The target is a TetR family transcriptional regulator from Bdellovibrio.

Target sequence: MDTKTKALSLGRHYLQTLGFNGFSFQTVADALGIRKASLHYYFASKEEMGLAILEDYQKAYATWAQNIHGLPADKKMEQMLQMFYKIGKDHNKVCPLGALCSDFNTLSEKIQDRLREFHLQQRKWLIATIKEGMKDKIFRQDLNPPIVADTFLAAIQGGLQVARIRGEAETFKSMVKNLVKELS

Starting binder: RRISREEQYEYIRENARFFYRFFGGAGEPDREELDRFVDEALRDFSDFRDDDDDFDEFLREARR

Folding the sequences together gives this model.
């Protein structure tokens, strides 16, 4: 694996454990055993590394959503939530969006714009999934899909923060499974 | 229709490098590390679903 890919992988790891403002280019360079100047050859700034991390996650999300497209809506919701449950089982990690949201007001405009774009991508998928479940009679007919989507997005981020504080993910699991049950 | 344990195992295994990176794995994992990661991911997913006590036996059989 080339140096750029290794640096991106380490940056992603530090983002999920320390937050965007919790590590520096020096942190990544030290872990690679290279000089900081060498790291700048691959990324003009930590902001450019952050943009690359977000692009990777956007692509990952799109690929994942495509791979589960054929599942019933309630199983799509379950698949999404079990992915976040696995993140929460590592007490030191949150999802990359959650980590960046915590530091949002300190981020460059480029990162803020990409984060908004990714948030809207996830929100659109959730709204579509809720609407699909309603259409297929899997979910209750009195739901408001945008509100349900926003509730799930908030519950995922808050649930991962609670899991980190408690040192266990069982509260996250119980909370999100109950939210899915309430859809039907 | 429900996604089966076998379908989930196959999907995770076929995409193991992607999931390894998605969950914050660092560096370039060798084959043994990827196999361990797949097993861990499937255990975590089974734990989320509250699957029964024979899940470790399923993993052993699926690797054959």
């Amino acid at each position: 694996m080339d140096t750029k890919t290794k640096a991106l992988s380490l940056g992603r790891h530090y983002l999920q454990t320390l937050g965007f403002n919790g590590f520096s280019f020096q942190t990544v360079a030290d872990a690679l055993g290279i000089r900081k100047a060498s790291l700048h050859y691959y990324f003009a700034s930590k902001e450019e590394m952050g943009l690359a991390i977000l692009e990777d996650y956007q692509k990952a999300y799109a690929t994942w959503a495509q791979n589960i497209h054929g599942l019933p809506a309630d199983k799509k919701m379950e698949q999404m939530l079990q992915m976040f449950y696995k993140i929460g089982k590592d007490h030191n990690k949150v999802c990359p969006l959650g980590a960046l949201c915590s530091d949002f007001n300190t981020l460059s405009e480029k990162i803020q714009d990409r984060l908004r774009e990714f948030h809207l991508q996830q929100r659109k998928w959730l709204i579509a999934t809720i609407k699909e479940g309603m259409k297929d009679k899997i979910f209750r007919q009195d739901l408001n899909p945008p509100i349900v989507a926003d509730t799930f997005l908030a519950a995922i981020q808050g649930g991962l923060q609670v899991a980190r504080i408690r040192g266990e993910a069982e509260t996250f699991k119980s909370m999100v499974k109950n939210l899915v049950k309430e859809l039907s | 229709r429900r996604i089966s344990r076998e379908e989930q195992y196959e999907y995770i295994r076929e995409n193991a490098r992607f999931f390894y990176r998605f969950f914050g794995g660092a560096g370039e994992p060798d084959r043994e590390e990827l196999d361990r990661f797949v097993d861990e991911a499937l255990r975590d997913f089974s734990d989320f679903r509250d699957d029964d006590d024979d899940f470790d036996e399923f993993l052993r059989e699926a690797r054959r």

All structures and outcomes here are computed predictions, not laboratory measurements.

## Arg1 and Glu40

What happens with R1V and E40Y together? The binder's Arg1, in a loop, only grazes target Leu71, Pro72 and Lys75, and Glu40, in its second helix, brushes target Lys86.

The mutant is disfavored by the calculation, and the starting design stays. No reliable placement on the target emerges, so contacts cannot explain the result.

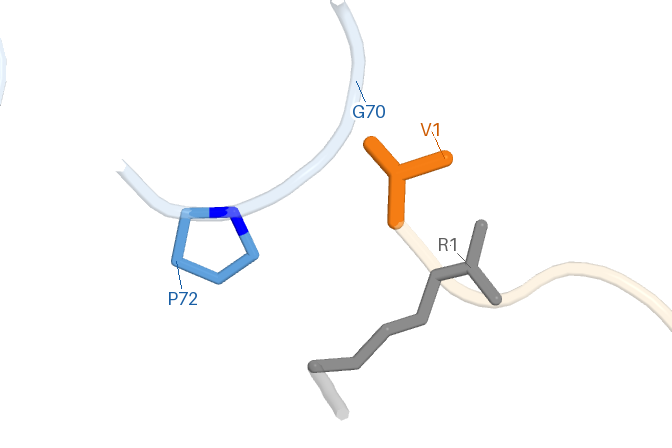
R1V near target Gly70 and Pro72, overlaid on the earlier pose, with the old side chain gray, the new one orange and target residues blue. Dashes in these pictures mark polar contacts in a single prediction; the text goes by what most predictions agree on, which may be fewer bonds.

## Tyr11 and Phe19

How do Y11L and F19Y fare? In the binder's first helix, Tyr11 rests against target Asn67 and Phe19 against target Met83.

Predicted affinity rises, and both changes are kept. Leu11 meets target Ile68, while Tyr19 keeps Met83 and adds target Trp64. Binder Gln8 also gains a hydrogen bond to target Gln79. A closer fit to these nonpolar side chains may help, though neither change is tested alone.

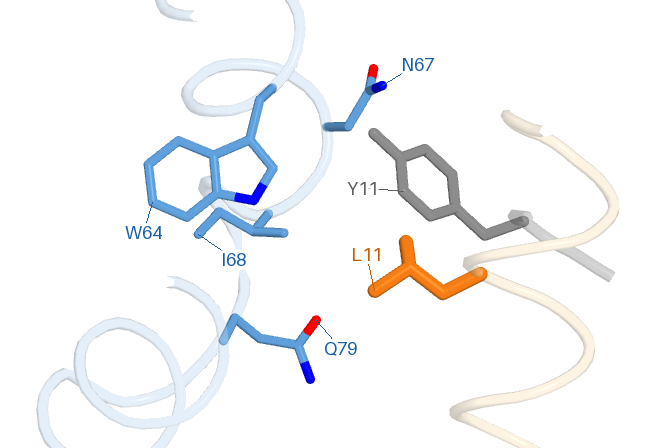
Y11L with target Trp64, Asn67, Ile68 and Gln79.

## Glu14 and Arg21

What if E14L and R21I replace two charges in the first helix? Glu14 has no lasting partner. Arg21 forms a salt bridge with target Asp56 but lies near the positive target Arg12.

The predicted effect is positive, making this the best design so far. Leu14 packs against target Asn67, and Ile21 against target Arg12 and Tyr57. Added packing and relief of charge repulsion together probably outweigh the lost salt bridge.

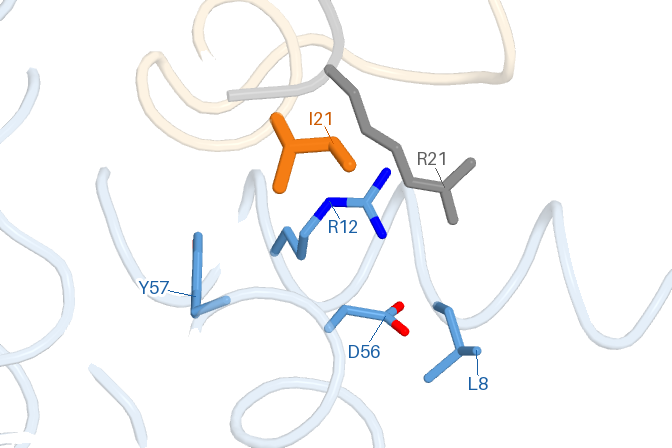
R21I with target Leu8, Arg12, Asp56 and Tyr57.

## Glu28 and Asp50

What do the loop changes E28K and D50R do? Binder Glu28 touches target Met1, and Asp50 forms salt bridges with target Lys173 and Lys177.

The mutant is predicted to bind more weakly and is dropped. Lys28 hardly reaches Met1, and Arg50 finds no stable partner. Putting a positive charge where an acid paired with lysines is a likely cost, although E28K may contribute.

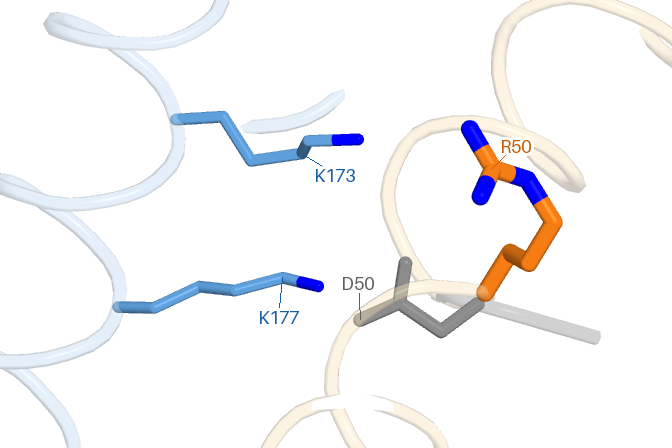
D50R with target Lys173 and Lys177.

## Phe45

What is the effect of F45I? In the binder's second helix, Phe45 lies across target Gln82, Met83 and Lys86.

Predicted affinity falls, so phenylalanine stays. Ile45 keeps only Gln82, and binder Tyr19 loses its contacts with target Trp64 and Met83. The shorter, branched side chain seems unable to span this patch or support the packing nearby.

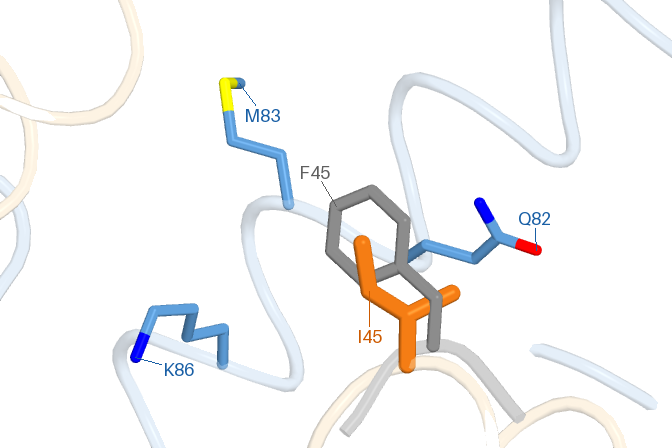
F45I with target Gln82, Met83 and Lys86.

## Phe48

How does F48D fare? Binder Phe48 nestles among target Leu81, Gln82, Tyr85, Lys173, Val176 and Lys177, and its backbone hydrogen-bonds to Lys177.

The calculation strongly disfavors the mutant, which is discarded. It yields no trustworthy bound arrangement to inspect. Presumably a small, charged aspartate cannot replace a ring that covers nonpolar surface, even with lysines nearby.

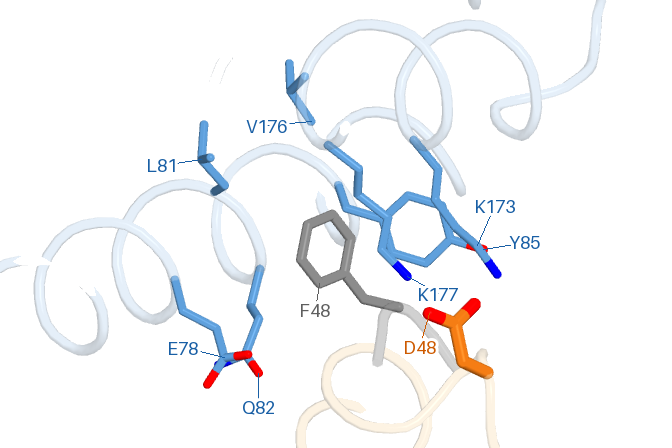
F48D overlaid on the earlier pose, with target Glu78, Leu81, Gln82, Tyr85, Lys173, Val176 and Lys177.

## Phe18

What follows from F18A? In the first helix, Phe18 contacts target Ala60, Tyr61, Trp64 and Met83.

The mutant is predicted to bind more tightly and becomes the best design so far. Ala18 touches only Ala60, but binder Ile21 and Phe22 now reach that residue too. Phe22 also gains target Tyr61 while leaving Phe84, Ile87 and Pro96. Removing one ring may let its neighbors settle into a better fit.

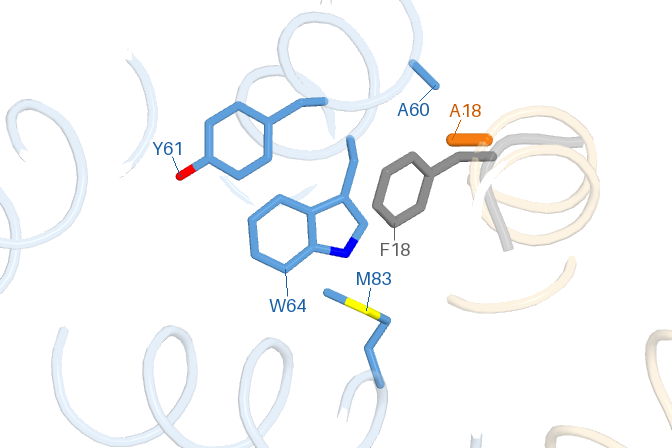
F18A with target Ala60, Tyr61, Trp64 and Met83.

## Ala41

What does A41V do? Ala41, in the binder's second helix, sits against target Lys86.

The calculation favors it, and valine is carried forward. Val41 has the same partner, while elsewhere binder Ile21 gains a backbone hydrogen bond to target Arg12 and Gly25 loses one. Valine may cover more of the lysine's hydrocarbon stem, though the contacts alone do not settle the reason.

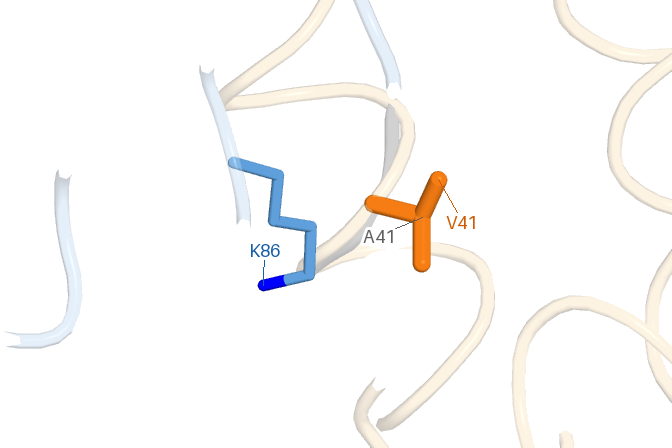
A41V with target Lys86.

## Phe22

How does the design respond to F22M? Binder Phe22 now packs against target Ala60, Tyr61, Trp64 and Met83, with a backbone hydrogen bond to target Gln16.

Predicted affinity is about the same, and Phe22 stays. Met22 preserves all these contacts, suggesting that a flexible nonpolar chain can fill the space as well as a ring.

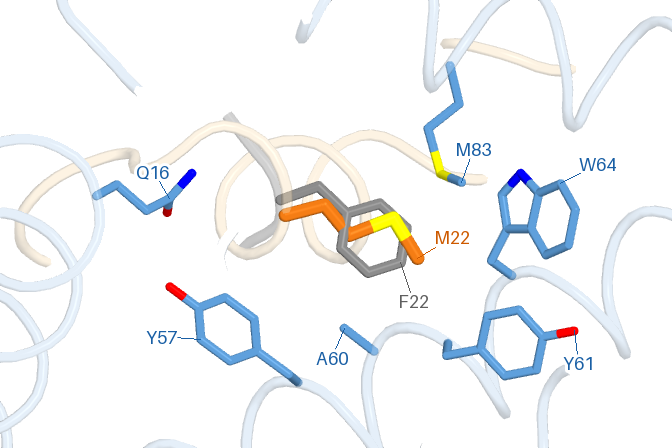
F22M with target Gln16, Tyr57, Ala60, Tyr61, Trp64 and Met83.

## Asp47

What about D47E, in the second helix? Asp47 packs against and hydrogen-bonds to target Tyr85, pairs with Lys89 and lies near the like-charged Glu170. Its backbone hydrogen-bonds to target Lys173.

The predicted effect is neutral, so the change is not kept. Glu47 has the same partners, and the site apparently has room for either acid.

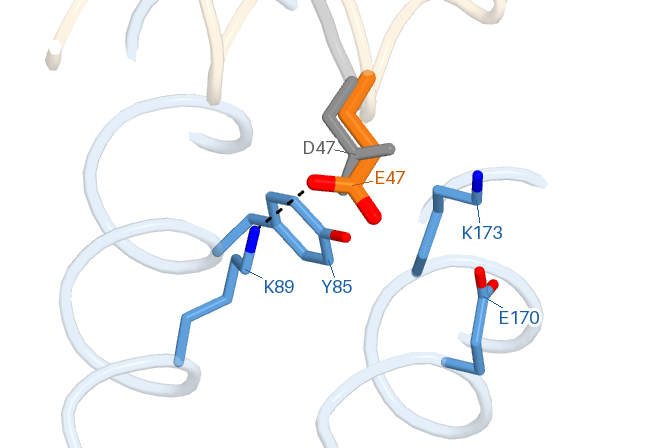
D47E with target Tyr85, Lys89, Glu170 and Lys173.

## Phe22 and Asp47

What happens when F22M and D47E are combined? Binder Phe22 occupies the patch around target Trp64, while Asp47 engages target Tyr85 and Lys89.

The calculation shows no real preference, and the best design so far stands. Met22 keeps the packing but loses the backbone bond to target Gln16, which binder Gly24 picks up. Glu47 holds Tyr85 and Lys89 and is no longer close to target Glu170. These small shifts seem to matter little.

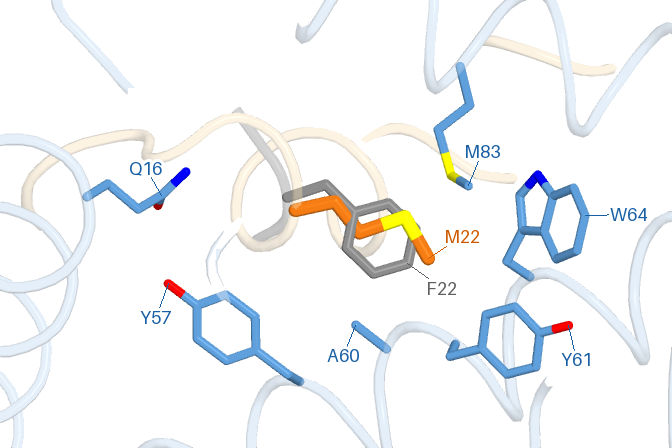
F22M in the double mutant, with target Gln16, Tyr57, Ala60, Tyr61, Trp64 and Met83.

## Leu11

What is the effect of L11P? Leu11, within the first helix, now leans on target Leu71.

Predicted affinity falls sharply, and leucine is retained. Pro11 still touches Leu71, but binder Ile3 loses that contact, and Gln8 gives up its hydrogen bonds to target Gln79 and Gln82, making only a backbone bond to Gln79. Proline lacks the amide hydrogen that helical bonding needs, so it probably distorts this stretch.

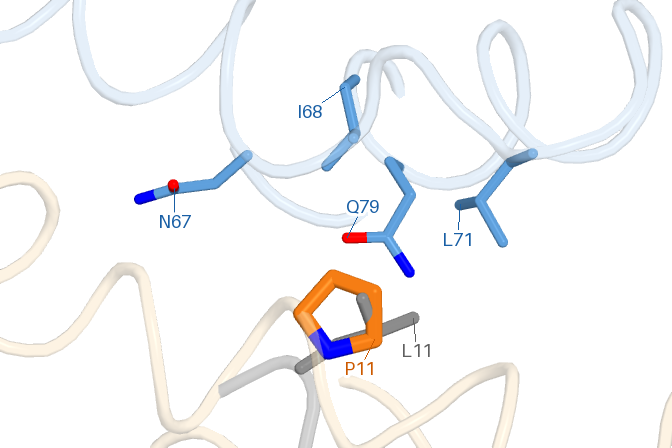
L11P with target Asn67, Ile68, Leu71 and Gln79.

## Asp44 and Asp47

How do D44E and D47V fare together? In the second helix, Asp44 forms salt bridges with target Lys86 and Lys89, while Asp47 bonds to target Tyr85 and Lys89.

The predicted effect is negative, and both aspartates stay. Glu44 retains only Lys86. Val47 packs against target Gln82, Tyr85, Lys173 and Lys177, but cannot supply the old side-chain bonds. Leaving Lys89 without either acid plausibly costs more than the new packing returns.

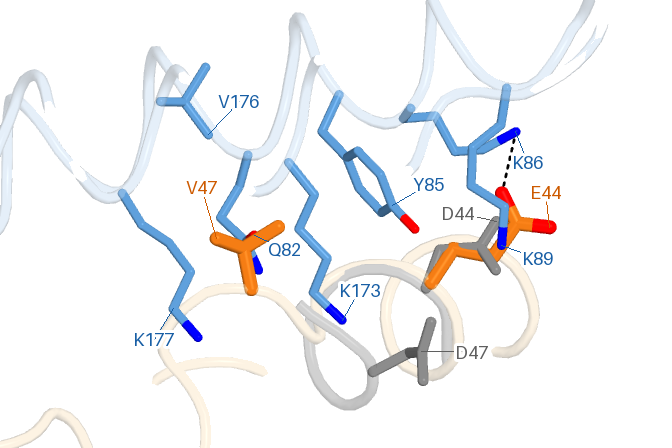
D47V and D44E with target Gln82, Tyr85, Lys86, Lys89, Lys173, Val176 and Lys177, the old binder overlaid on the new pose.

## Tyr19 and Phe23

What do Y19L and F23R do to the first helix? Tyr19 hydrogen-bonds to target Trp64 and packs against it and Met83. Phe23 covers target Met83, Lys86 and Ile87.

This mutant is predicted to bind more weakly and is set aside. Leu19 keeps only Met83. Arg23 gains a salt bridge to target Asp90, but abandons the nonpolar patch and sits near the positive Lys86 and Lys93. Lost aromatic packing and charge repulsion could both contribute.

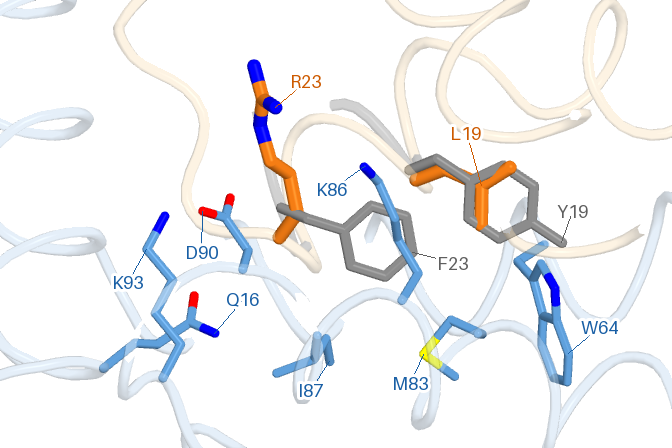
F23R and Y19L with target Gln16, Trp64, Met83, Lys86, Ile87, Asp90 and Lys93.

## Ile3

What comes of I3L? Ile3, in the binder's opening loop, rests on target Leu71 and Lys75.

Predicted affinity is essentially unchanged, and isoleucine stays. Leu3 meets the same residues, so this spot appears to accept either shape.

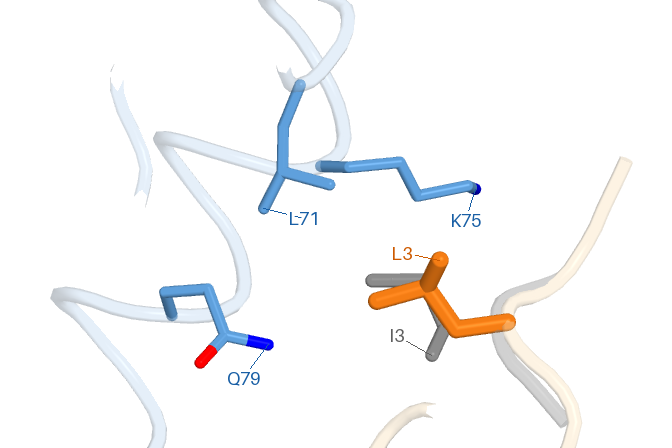
I3L with target Leu71, Lys75 and Gln79.

## What this target wants

The best design overall carries Y11L, E14L, F18A, F19Y, R21I and A41V, and is strongly favored over the start by the calculation.

Final binder: RRISREEQYELIRLNARAYYIFFGGAGEPDREELDRFVDEVLRDFSDFRDDDDDFDEFLREARR

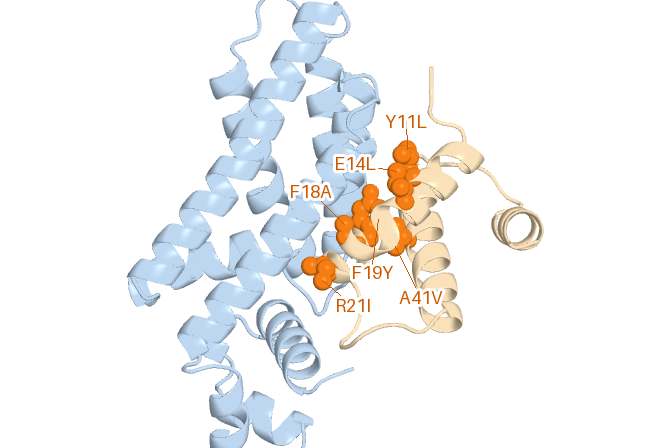
The final complex, with the target pale blue, the binder pale orange and side chains that differ from the start as orange spheres.

Along the binder's first helix, the predictions favor a largely nonpolar face against the target surface around Ala60, Trp64 and Met83. That means a small residue at 18, phenylalanine or methionine at 22, and aromatics at 19 and 23. Leucines at 11 and 14 and isoleucine at 21 extend this face. The evidence for these three, and for 19 and 23, comes mostly from paired changes.

In the second helix, they favor valine over alanine at 41, against target Lys86, and phenylalanines at 45 and 48, the latter anchored by target Leu81, Tyr85 and Val176. Acids at binder positions 44, 47 and 50 complement target Lys86, Lys89, Lys173 and Lys177, with either aspartate or glutamate serving at 47.

The predictions argue most strongly against proline at 11 and aspartate at 48. They also discourage isoleucine at 45, crowding at 18 and, less certainly, removing acids or adding positive charges beside the target's lysines.